# Varying a nanobody against an SCP2 domain-containing protein

The target was an SCP2 domain-containing protein from unclassified Alphaproteobacteria.

Target sequence: MDKMSHVITHCIEQLPGLVNGNPQLVWRGRFLNTTFLMKIDSRPYYVTIKEGRIEDIQSGPALLRSWSFAVKASTQAWLKHWETFPEPGWHDIFSMAKTGQASIEGDLHPLMANLRYVKEVLAAPRAMIGG

Starting nanobody, numbered sequentially along the chain: QVQLVESGGGLVQAGGSLRLSCAASRRDLDIVGIAWFRQAPGKEREFVAKINVLVDRTTYGDSVKGRFTISRDKGKNTVYLQMDSLKPEDTAVYYCAAYKLGRPRTSSDGYGYWGQGTQVTVSS

Predicted starting complex, target first:
């Protein structure tokens, strides 16, 4: 296993603790109940949110699992997004999408209604990687 | 158990240059950053420079910005500190340190692996 794949896996494993252990973040997402897809290169992660808490993350091939919206990017793009002070264009998932470094797909209503919450969830690994 | 070994220290006149090396005894998948700290006699340990090895992002302390450059050789598990335009104030023991995924990274308390240090002395 290469270093970057190892780091990504560990960050995803810690994501529920990072989110659920932050009461202000949980409160911000208190009306969100969905499963969204976070894809890192070819690896899908199905993140299930219930009232602002991550209830479950399923990895691996799950073609039968339903999801509302997806945010997809390469390993390098996610690692740049997770720097403590990301460069302009890497700090925000929509900026990444504008430059072709990410894609945002599916039913965007739950994403847009909970935009700050979802952005903070997707950026939570900054607490683990940034130096 | 990763061990870090510094080398390249010595005596140099003001205005001169030195290159420090930090060699890791083995590859460690959890190490996400390597930093240099220094400590002069009677002073607290001071952050000098760090490199995030995932994206090769470098950060420098204010006192060395523009004069020091941190870099790495991916194939040799080695990180370098190029020190140019040296001043007597740069005299210190220089330590390399590594931090792992999930540890605090903004002070010396967040680094779990340390070398034994190498002396740099800058004379006037």
């Amino acid at each position: 296993m290469d270093k970057m794949s190892h780091v990504i896996t560990h960050c995803i494993e810690q994501l529920p603790g990072l989110v659920n252990g932050n009461p202000q973040l949980v409160w911000r997402g208190r009306f969100l109940n969905t499963t969204f897809l976070m894809k890192i290169d070819s690896r899908p992660y199905y993140v299930t949110i219930k009232e602002g808490r991550i209830e479950d993350i399923q990895s691996g091939p799950a073609l039968l699992r339903s999801w509302s919206f997806a945010v997809k990017a390469s390993t390098q793009a996610w690692l740049k997004h997770w720097e403590t002070f990301p460069e302009p264009g890497w700090h925000d998932i929509f900026s990444m999408a504008k430059t072709g470094q990410a894609s945002i797909e599916g039913d965007l209503h739950p994403l847009m209604a909970n935009l700050r919450y979802v952005k903070e969830v997707l950026a939570a690994p900054r607490a683990m990687i940034g130096g | 158990q990763v061990q870090l070994v510094e080398s390249g220290g010595g005596l140099v006149q003001a205005g001169g240059s030195l290159r420090l090396s930090c060699a890791a005894s083995r590859r460690d998948l959890d190490i996400v950053g390597i930093a240099w700290f220094r400590q002069a006699p009677g002073k607290e340990r001071e952050f000098v420079a760090k490199i995030n090895v995932l994206v090769d992002r470098t950060t420098y302390g204010d006192s060395v910005k523009g004069r020091f450059t941190i870099s790495r050789d991916k194939g040799k598990n080695t990180v370098y500190l190029q020190m140019d335009s040296l001043k007597p104030e740069d005299t210190a023991v220089y330590y390399c340190a590594a931090y792992k995924l999930g540890r605090p990274r903004t002070s010396s308390d967040g680094y779990g692996y340390w070398g034994q240090g190498t002396q740099v002395t800058v004379s006037s």

Every structure and binding change described here is a computational prediction, not an observation.

## p.Ile31Val and p.Gly110Arg

In the binder's CDR1, Ile31 made a backbone hydrogen bond to target Lys3, while Gly110 in CDR3 had no steady contact. Replacing both was computed to be favorable, and this variant became the baseline.

Val31 kept the bond, and Arg110 added one to the backbone of target Gly130. Arginine's reach toward the target's C-terminal tail may explain the gain, although neither mutation was tried alone.

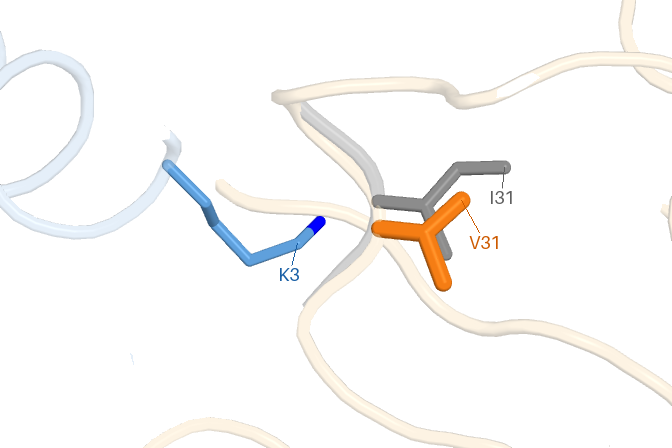
The p.Ile31Val site by target Lys3, with the old side chain gray, the new one orange and target residues blue. Each close-up shows one of several predicted models, with close polar atoms joined by dashes; the text goes by what most predictions agree on, which may be fewer bonds.

## p.Asp28Val and p.Val31Arg

Both CDR1 residues held target Lys3 through backbone hydrogen bonds. Together, these mutations were expected to hurt greatly.

No reliable binding pose emerged. Removing an acid and adding arginine near a lysine may have made the loop too positive.

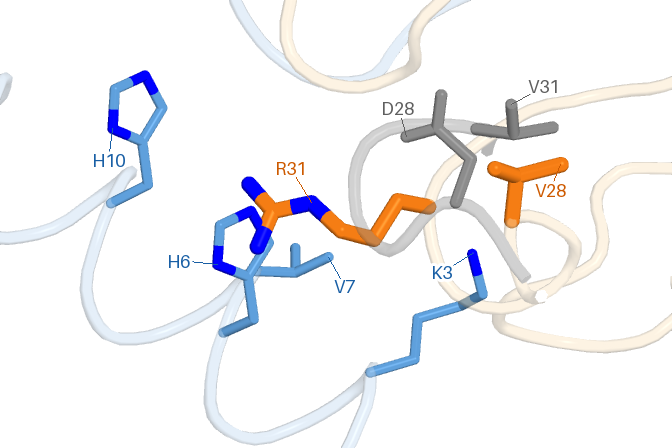
The p.Asp28Val and p.Val31Arg sites overlaid on the baseline pose, near target Lys3, His6, Val7 and His10.

## p.Gly102Arg and p.Pro104Thr

In CDR3, Gly102 shared a backbone-to-backbone hydrogen bond with target Met128, and Pro104 rested against target Ala127. The changes were expected to help and were carried forward.

Arg102 preserved that bond, packed against Met128 and added backbone-mediated bonds with target His10 and Ala127. Thr104 only grazed Met128, while binder Arg105 gained contact with target Leu18. The pair probably seated the loop more closely against the target's helices.

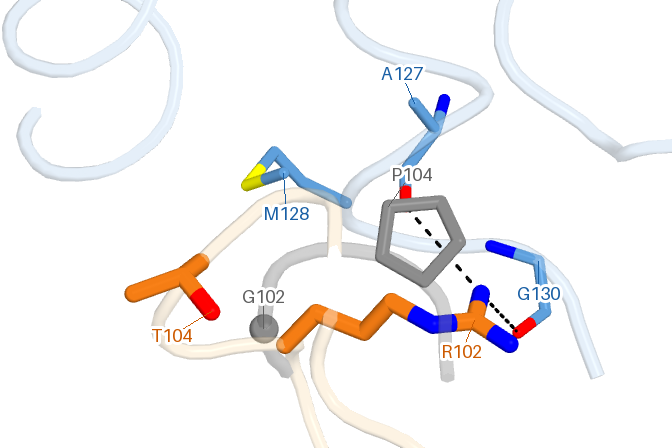
The p.Gly102Arg and p.Pro104Thr sites beside target Ala127, Met128 and Gly130.

## p.Arg105Pro and p.Ser107Asp

Arg105 in CDR3 lay against target Leu18, and nearby Ser107 had no lasting contact. This variant was computed to be favorable and became the new baseline.

Pro105 packed on both Leu18 and target Met128, whereas Asp107 still made no steady contact. Proline's nonpolar ring plausibly suited that hydrophobic patch and stiffened the loop, though Asp107 could have contributed indirectly.

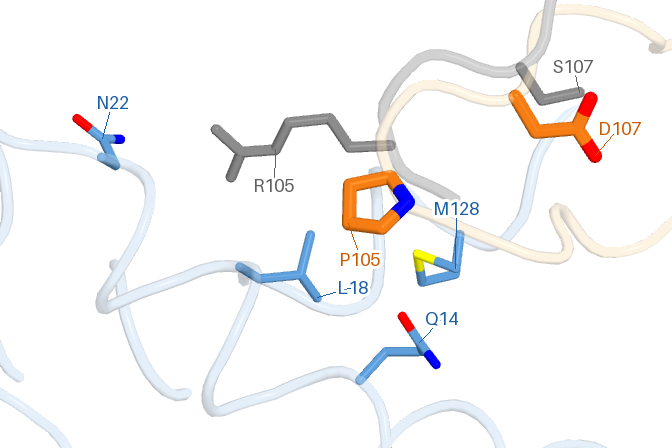
The p.Arg105Pro and p.Ser107Asp sites near target Gln14, Leu18, Asn22 and Met128.

## p.Lys50Tyr and p.Val55Thr

In CDR2, Lys50 hydrogen-bonded to the backbone of target Gly131, and Val55 packed on target Leu79, Lys80 and Glu83. The substitutions were expected to hurt, so the baseline stayed.

Tyr50 lost contact, and binder Leu54 and Pro105 slipped off target Ile129 and Met128, respectively. New hydrogen bonds, from Thr55 to Glu83 and from binder Tyr99 to the backbone of target Gly130, apparently did not compensate. Lysine's positive charge may suit the end of the target chain better than an aromatic ring.

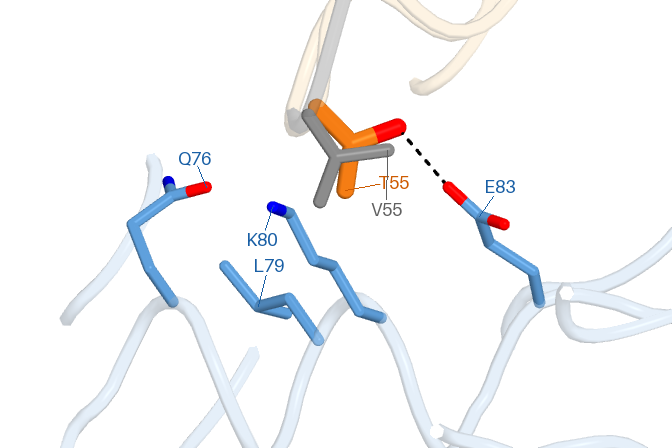
The p.Val55Thr site with target Gln76, Leu79, Lys80 and Glu83.

## p.Val53Met and p.Arg57Asp

Val53 in CDR2 leaned on target Lys3, while Arg57 formed salt bridges with target Glu83 and Glu87. The pair was computed to be unfavorable and was dropped.

Met53 had no stable contact. Asp57 formed a salt bridge with target Lys80 but sat close to the like-charged Glu83. Binder Asn52 picked up Glu83 as Val55 lost it, and Leu54 left target Ile129. Charge repulsion, lost packing or both could account for the decline.

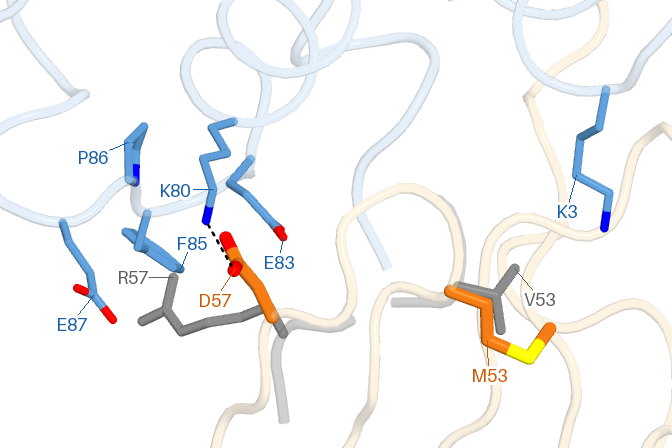
The p.Val53Met and p.Arg57Asp sites around target Lys3, Lys80, Glu83 and Glu87.

## p.Val32Ile and p.Val55Thr

Val32 in CDR1 just brushed target Val7, and Val55 sat against target Leu79, Lys80 and Glu83. The computed effect was about neutral, leaving the baseline in place.

Ile32 reached target Ile129 while binder Leu54 lost it, perhaps an even trade. Thr55 kept valine's packing and again bonded to Glu83. Its apparent tolerance here suggested that Tyr50 had caused the earlier decline.

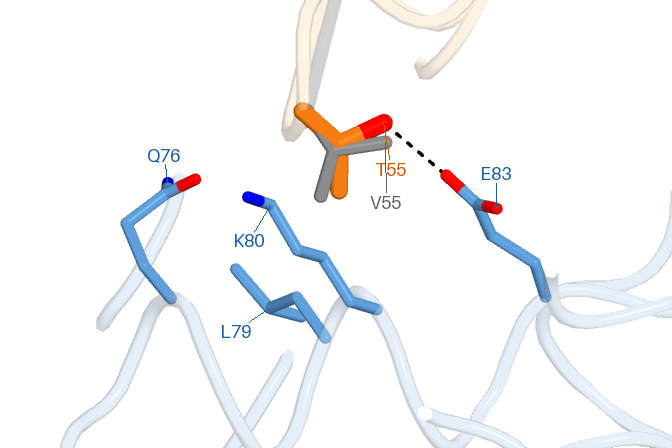
The p.Val55Thr site among target Gln76, Leu79, Lys80 and Glu83.

## p.Arg102Tyr and p.Arg103Pro

Arg102 engaged target His10, Ala127 and Met128, and its CDR3 neighbor Arg103 made a backbone bond to His10. The computed result was strongly unfavorable.

The complex could not be modelled with confidence. Proline restricts the backbone and lacks an amide hydrogen, so it may have disrupted this bonded stretch. Tyrosine's ring may also have fitted poorly.

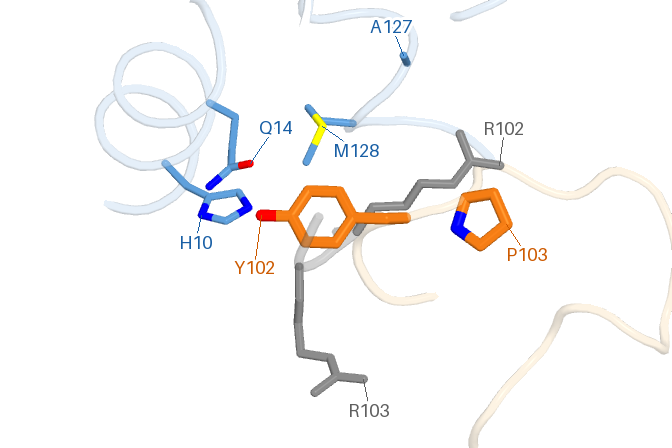
The p.Arg102Tyr and p.Arg103Pro sites overlaid on the baseline pose, by target His10, Gln14, Ala127 and Met128.

## p.Leu54Ile and p.Pro105Glu

Leu54 in CDR2 nestled among target Lys3, Val7, Leu79 and Ile129, with a backbone bond to Gln76. Pro105 covered target Leu18 and Met128. Changing both was expected to hurt severely.

The variant had no dependable pose. Isoleucine branches closer to the backbone and may not fit leucine's niche, while glutamate would bring charge to a nonpolar patch.

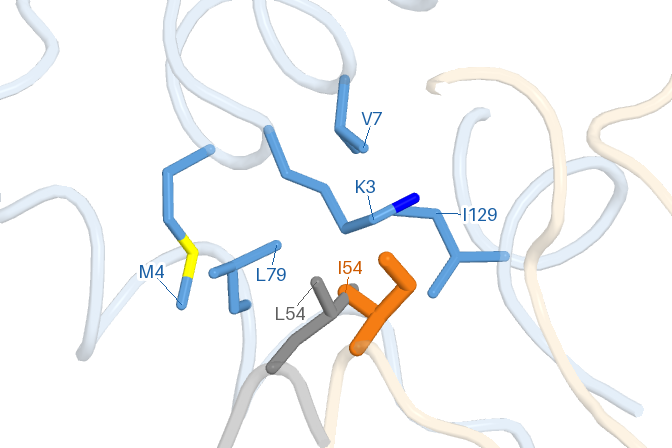
The p.Leu54Ile site among target Lys3, Met4, Val7, Leu79 and Ile129.

## p.Lys50Arg and p.Tyr99Leu

Lys50 bonded to target Gly131, and Tyr99 in CDR3 lay against target Gly130 and Gly131. These mutations were computed to be highly unfavorable.

Where the binder sat became uncertain. Arginine kept the charge, so its bulkier tip or the loss of tyrosine's flat ring may have unsettled the target's tail.

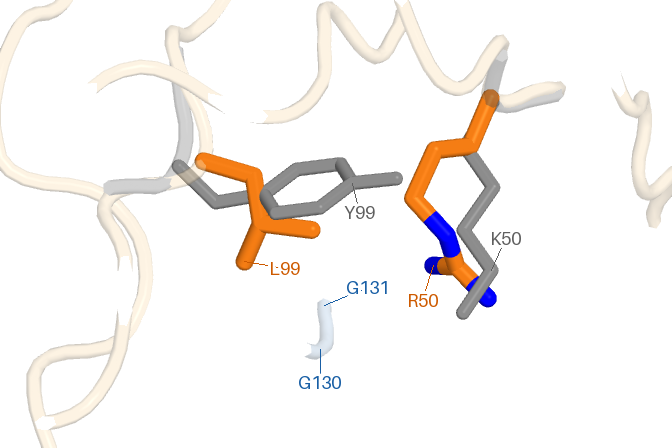
The p.Lys50Arg and p.Tyr99Leu sites overlaid on the baseline pose, beside target Gly130 and Gly131.

## p.Leu29Pro and p.Pro105Lys

Leu29 in CDR1 packed against target Lys3 and His6, and Pro105 against target Leu18 and Met128. A large unfavorable change was computed.

The binder adopted a different pose, with Pro29 making a backbone bond to target His10 and Lys105 lacking steady contact. Losing nonpolar packing in two loops probably undermined the original arrangement.

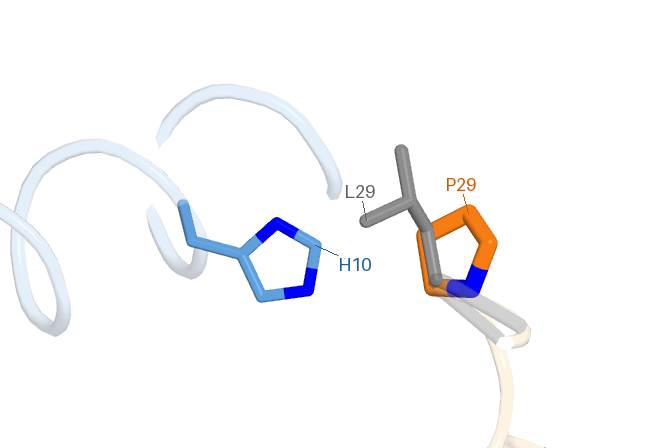
The p.Leu29Pro site near target His10, with the baseline binder overlaid on the variant's pose.

## p.Asp28Asn and p.Tyr111Arg

Asp28 made a backbone bond to target Lys3, while Tyr111 in CDR3 only skimmed target Gly131. The combination was expected to hurt badly.

No convincing pose was found, which these modest contacts do not explain. Asp28's charge or Tyr111's support of its own loop may have mattered.

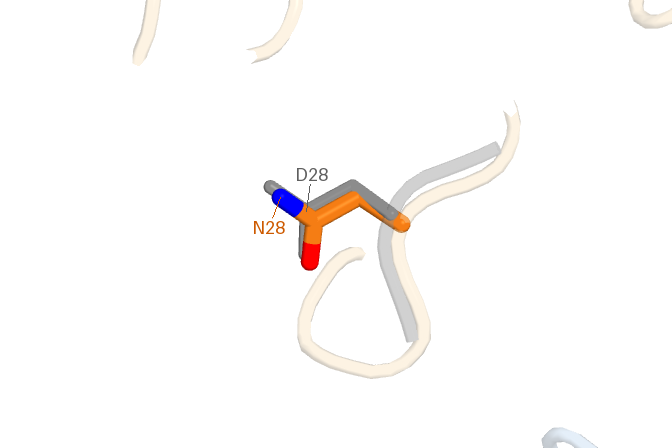
The p.Asp28Asn site overlaid on the baseline pose, with no target residue close enough to draw.

## p.Val32Trp and p.Arg102Trp

Val32 lightly touched target Val7, and Arg102 tied CDR3 to target His10, Ala127 and Met128. Tryptophan at both positions was computed to be very unfavorable.

The predicted placement was unreliable. Either large ring could have crowded the interface, and this was the second variant with an aromatic at 102 to fare this way.

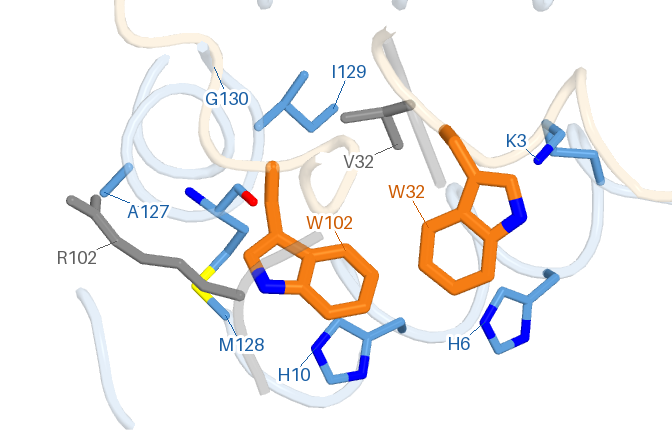
The p.Val32Trp and p.Arg102Trp sites overlaid on the baseline pose, near target His10, Ala127, Met128 and Ile129.

## p.Arg57Gly and p.Tyr99Asp

Arg57 paired with target Glu83 and Glu87, and Tyr99 rested on target Gly130 and Gly131. The mutations were expected to make little difference, and the baseline was retained.

Gly57 only grazed Glu83, and Asp99 only grazed target Ile129. Binder Val32 gained Ile129, but Leu54 lost both Ile129 and its bond to target Gln76, and Pro105 left target Met128. The contacts do not explain why so much loss was tolerated. Still, Arg57 and Tyr99 seemed dispensable, shifting suspicion for earlier declines toward Asp57 or Met53, and toward Arg50.

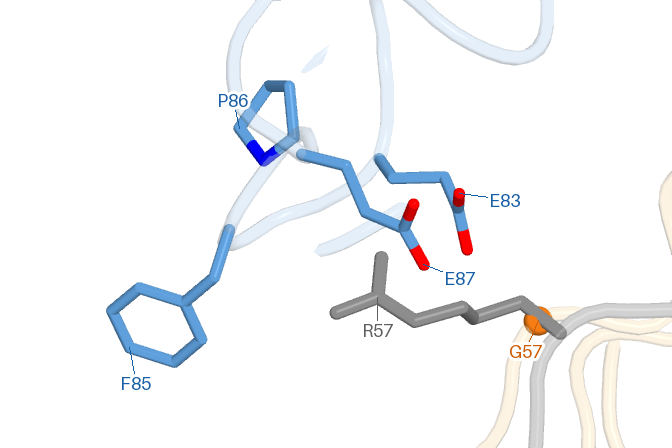
The p.Arg57Gly site beside target Glu83, Phe85, Pro86 and Glu87.

## p.Leu54Tyr and p.Arg103Asn

Leu54 occupied the niche formed by target Lys3, Val7, Leu79 and Ile129, and Arg103's backbone bonded to target His10. This pair was expected to hurt substantially.

No trustworthy pose resulted. Tyrosine was probably too large for the niche, although asparagine might also have altered the shape of CDR3.

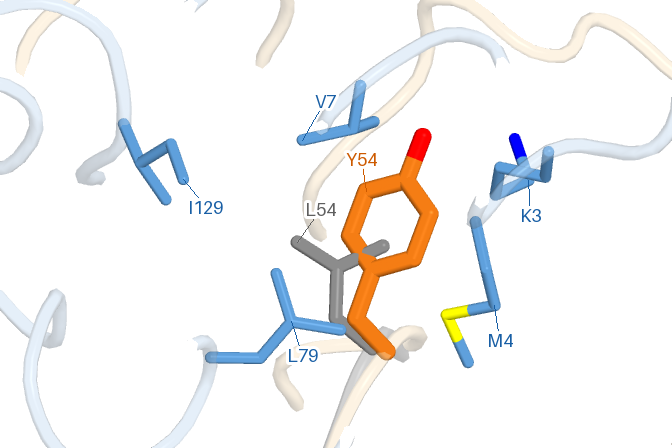
The p.Leu54Tyr site overlaid on the baseline pose, among target Lys3, Met4, Val7, Leu79 and Ile129.

## The final design and the target's preferences

The best design combined p.Ile31Val, p.Gly102Arg, p.Pro104Thr, p.Arg105Pro, p.Ser107Asp and p.Gly110Arg. It had a confidently modelled interface and was predicted to bind far better than the starting nanobody.

Final sequence: QVQLVESGGGLVQAGGSLRLSCAASRRDLDVVGIAWFRQAPGKEREFVAKINVLVDRTTYGDSVKGRFTISRDKGKNTVYLQMDSLKPEDTAVYYCAAYKLRRTPTDSDRYGYWGQGTQVTVSS

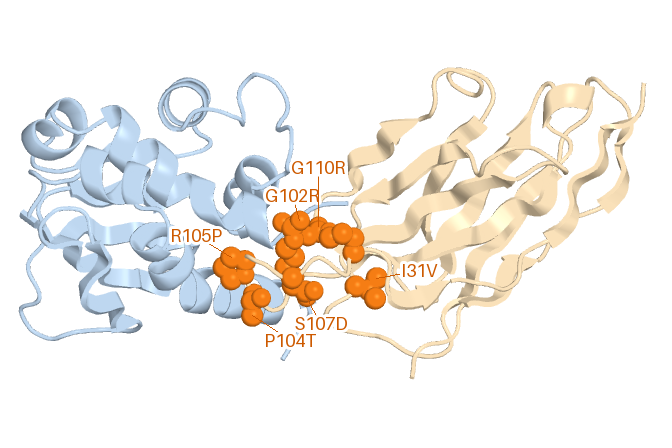
The final complex, with the target pale blue, the binder pale orange and side chains changed from the start as orange spheres.

Because mutations came in pairs, each preference remains an inference. The predictions favored a CDR3 fitted closely to the target, with Arg102 and Arg103 making backbone bonds around target His10 and Met128, nonpolar Pro105 on target Leu18 and Met128, and long, polar Arg110 reaching target Gly130. They also favored keeping Leu54 in its largely hydrophobic niche, Lys50 at target Gly131, and Asp28, Leu29 and a small aliphatic residue at 31 along the target's first helix.

Position 55 appeared to accept valine or threonine, and the salt bridges at 57 seemed optional. The predictions argued against variants with aromatics at 50, 54 or 102, tryptophan at 32, arginine at 31 or 50, proline at 29 or 103, glutamate or lysine at 105, or an acid at 57 beside target Glu83.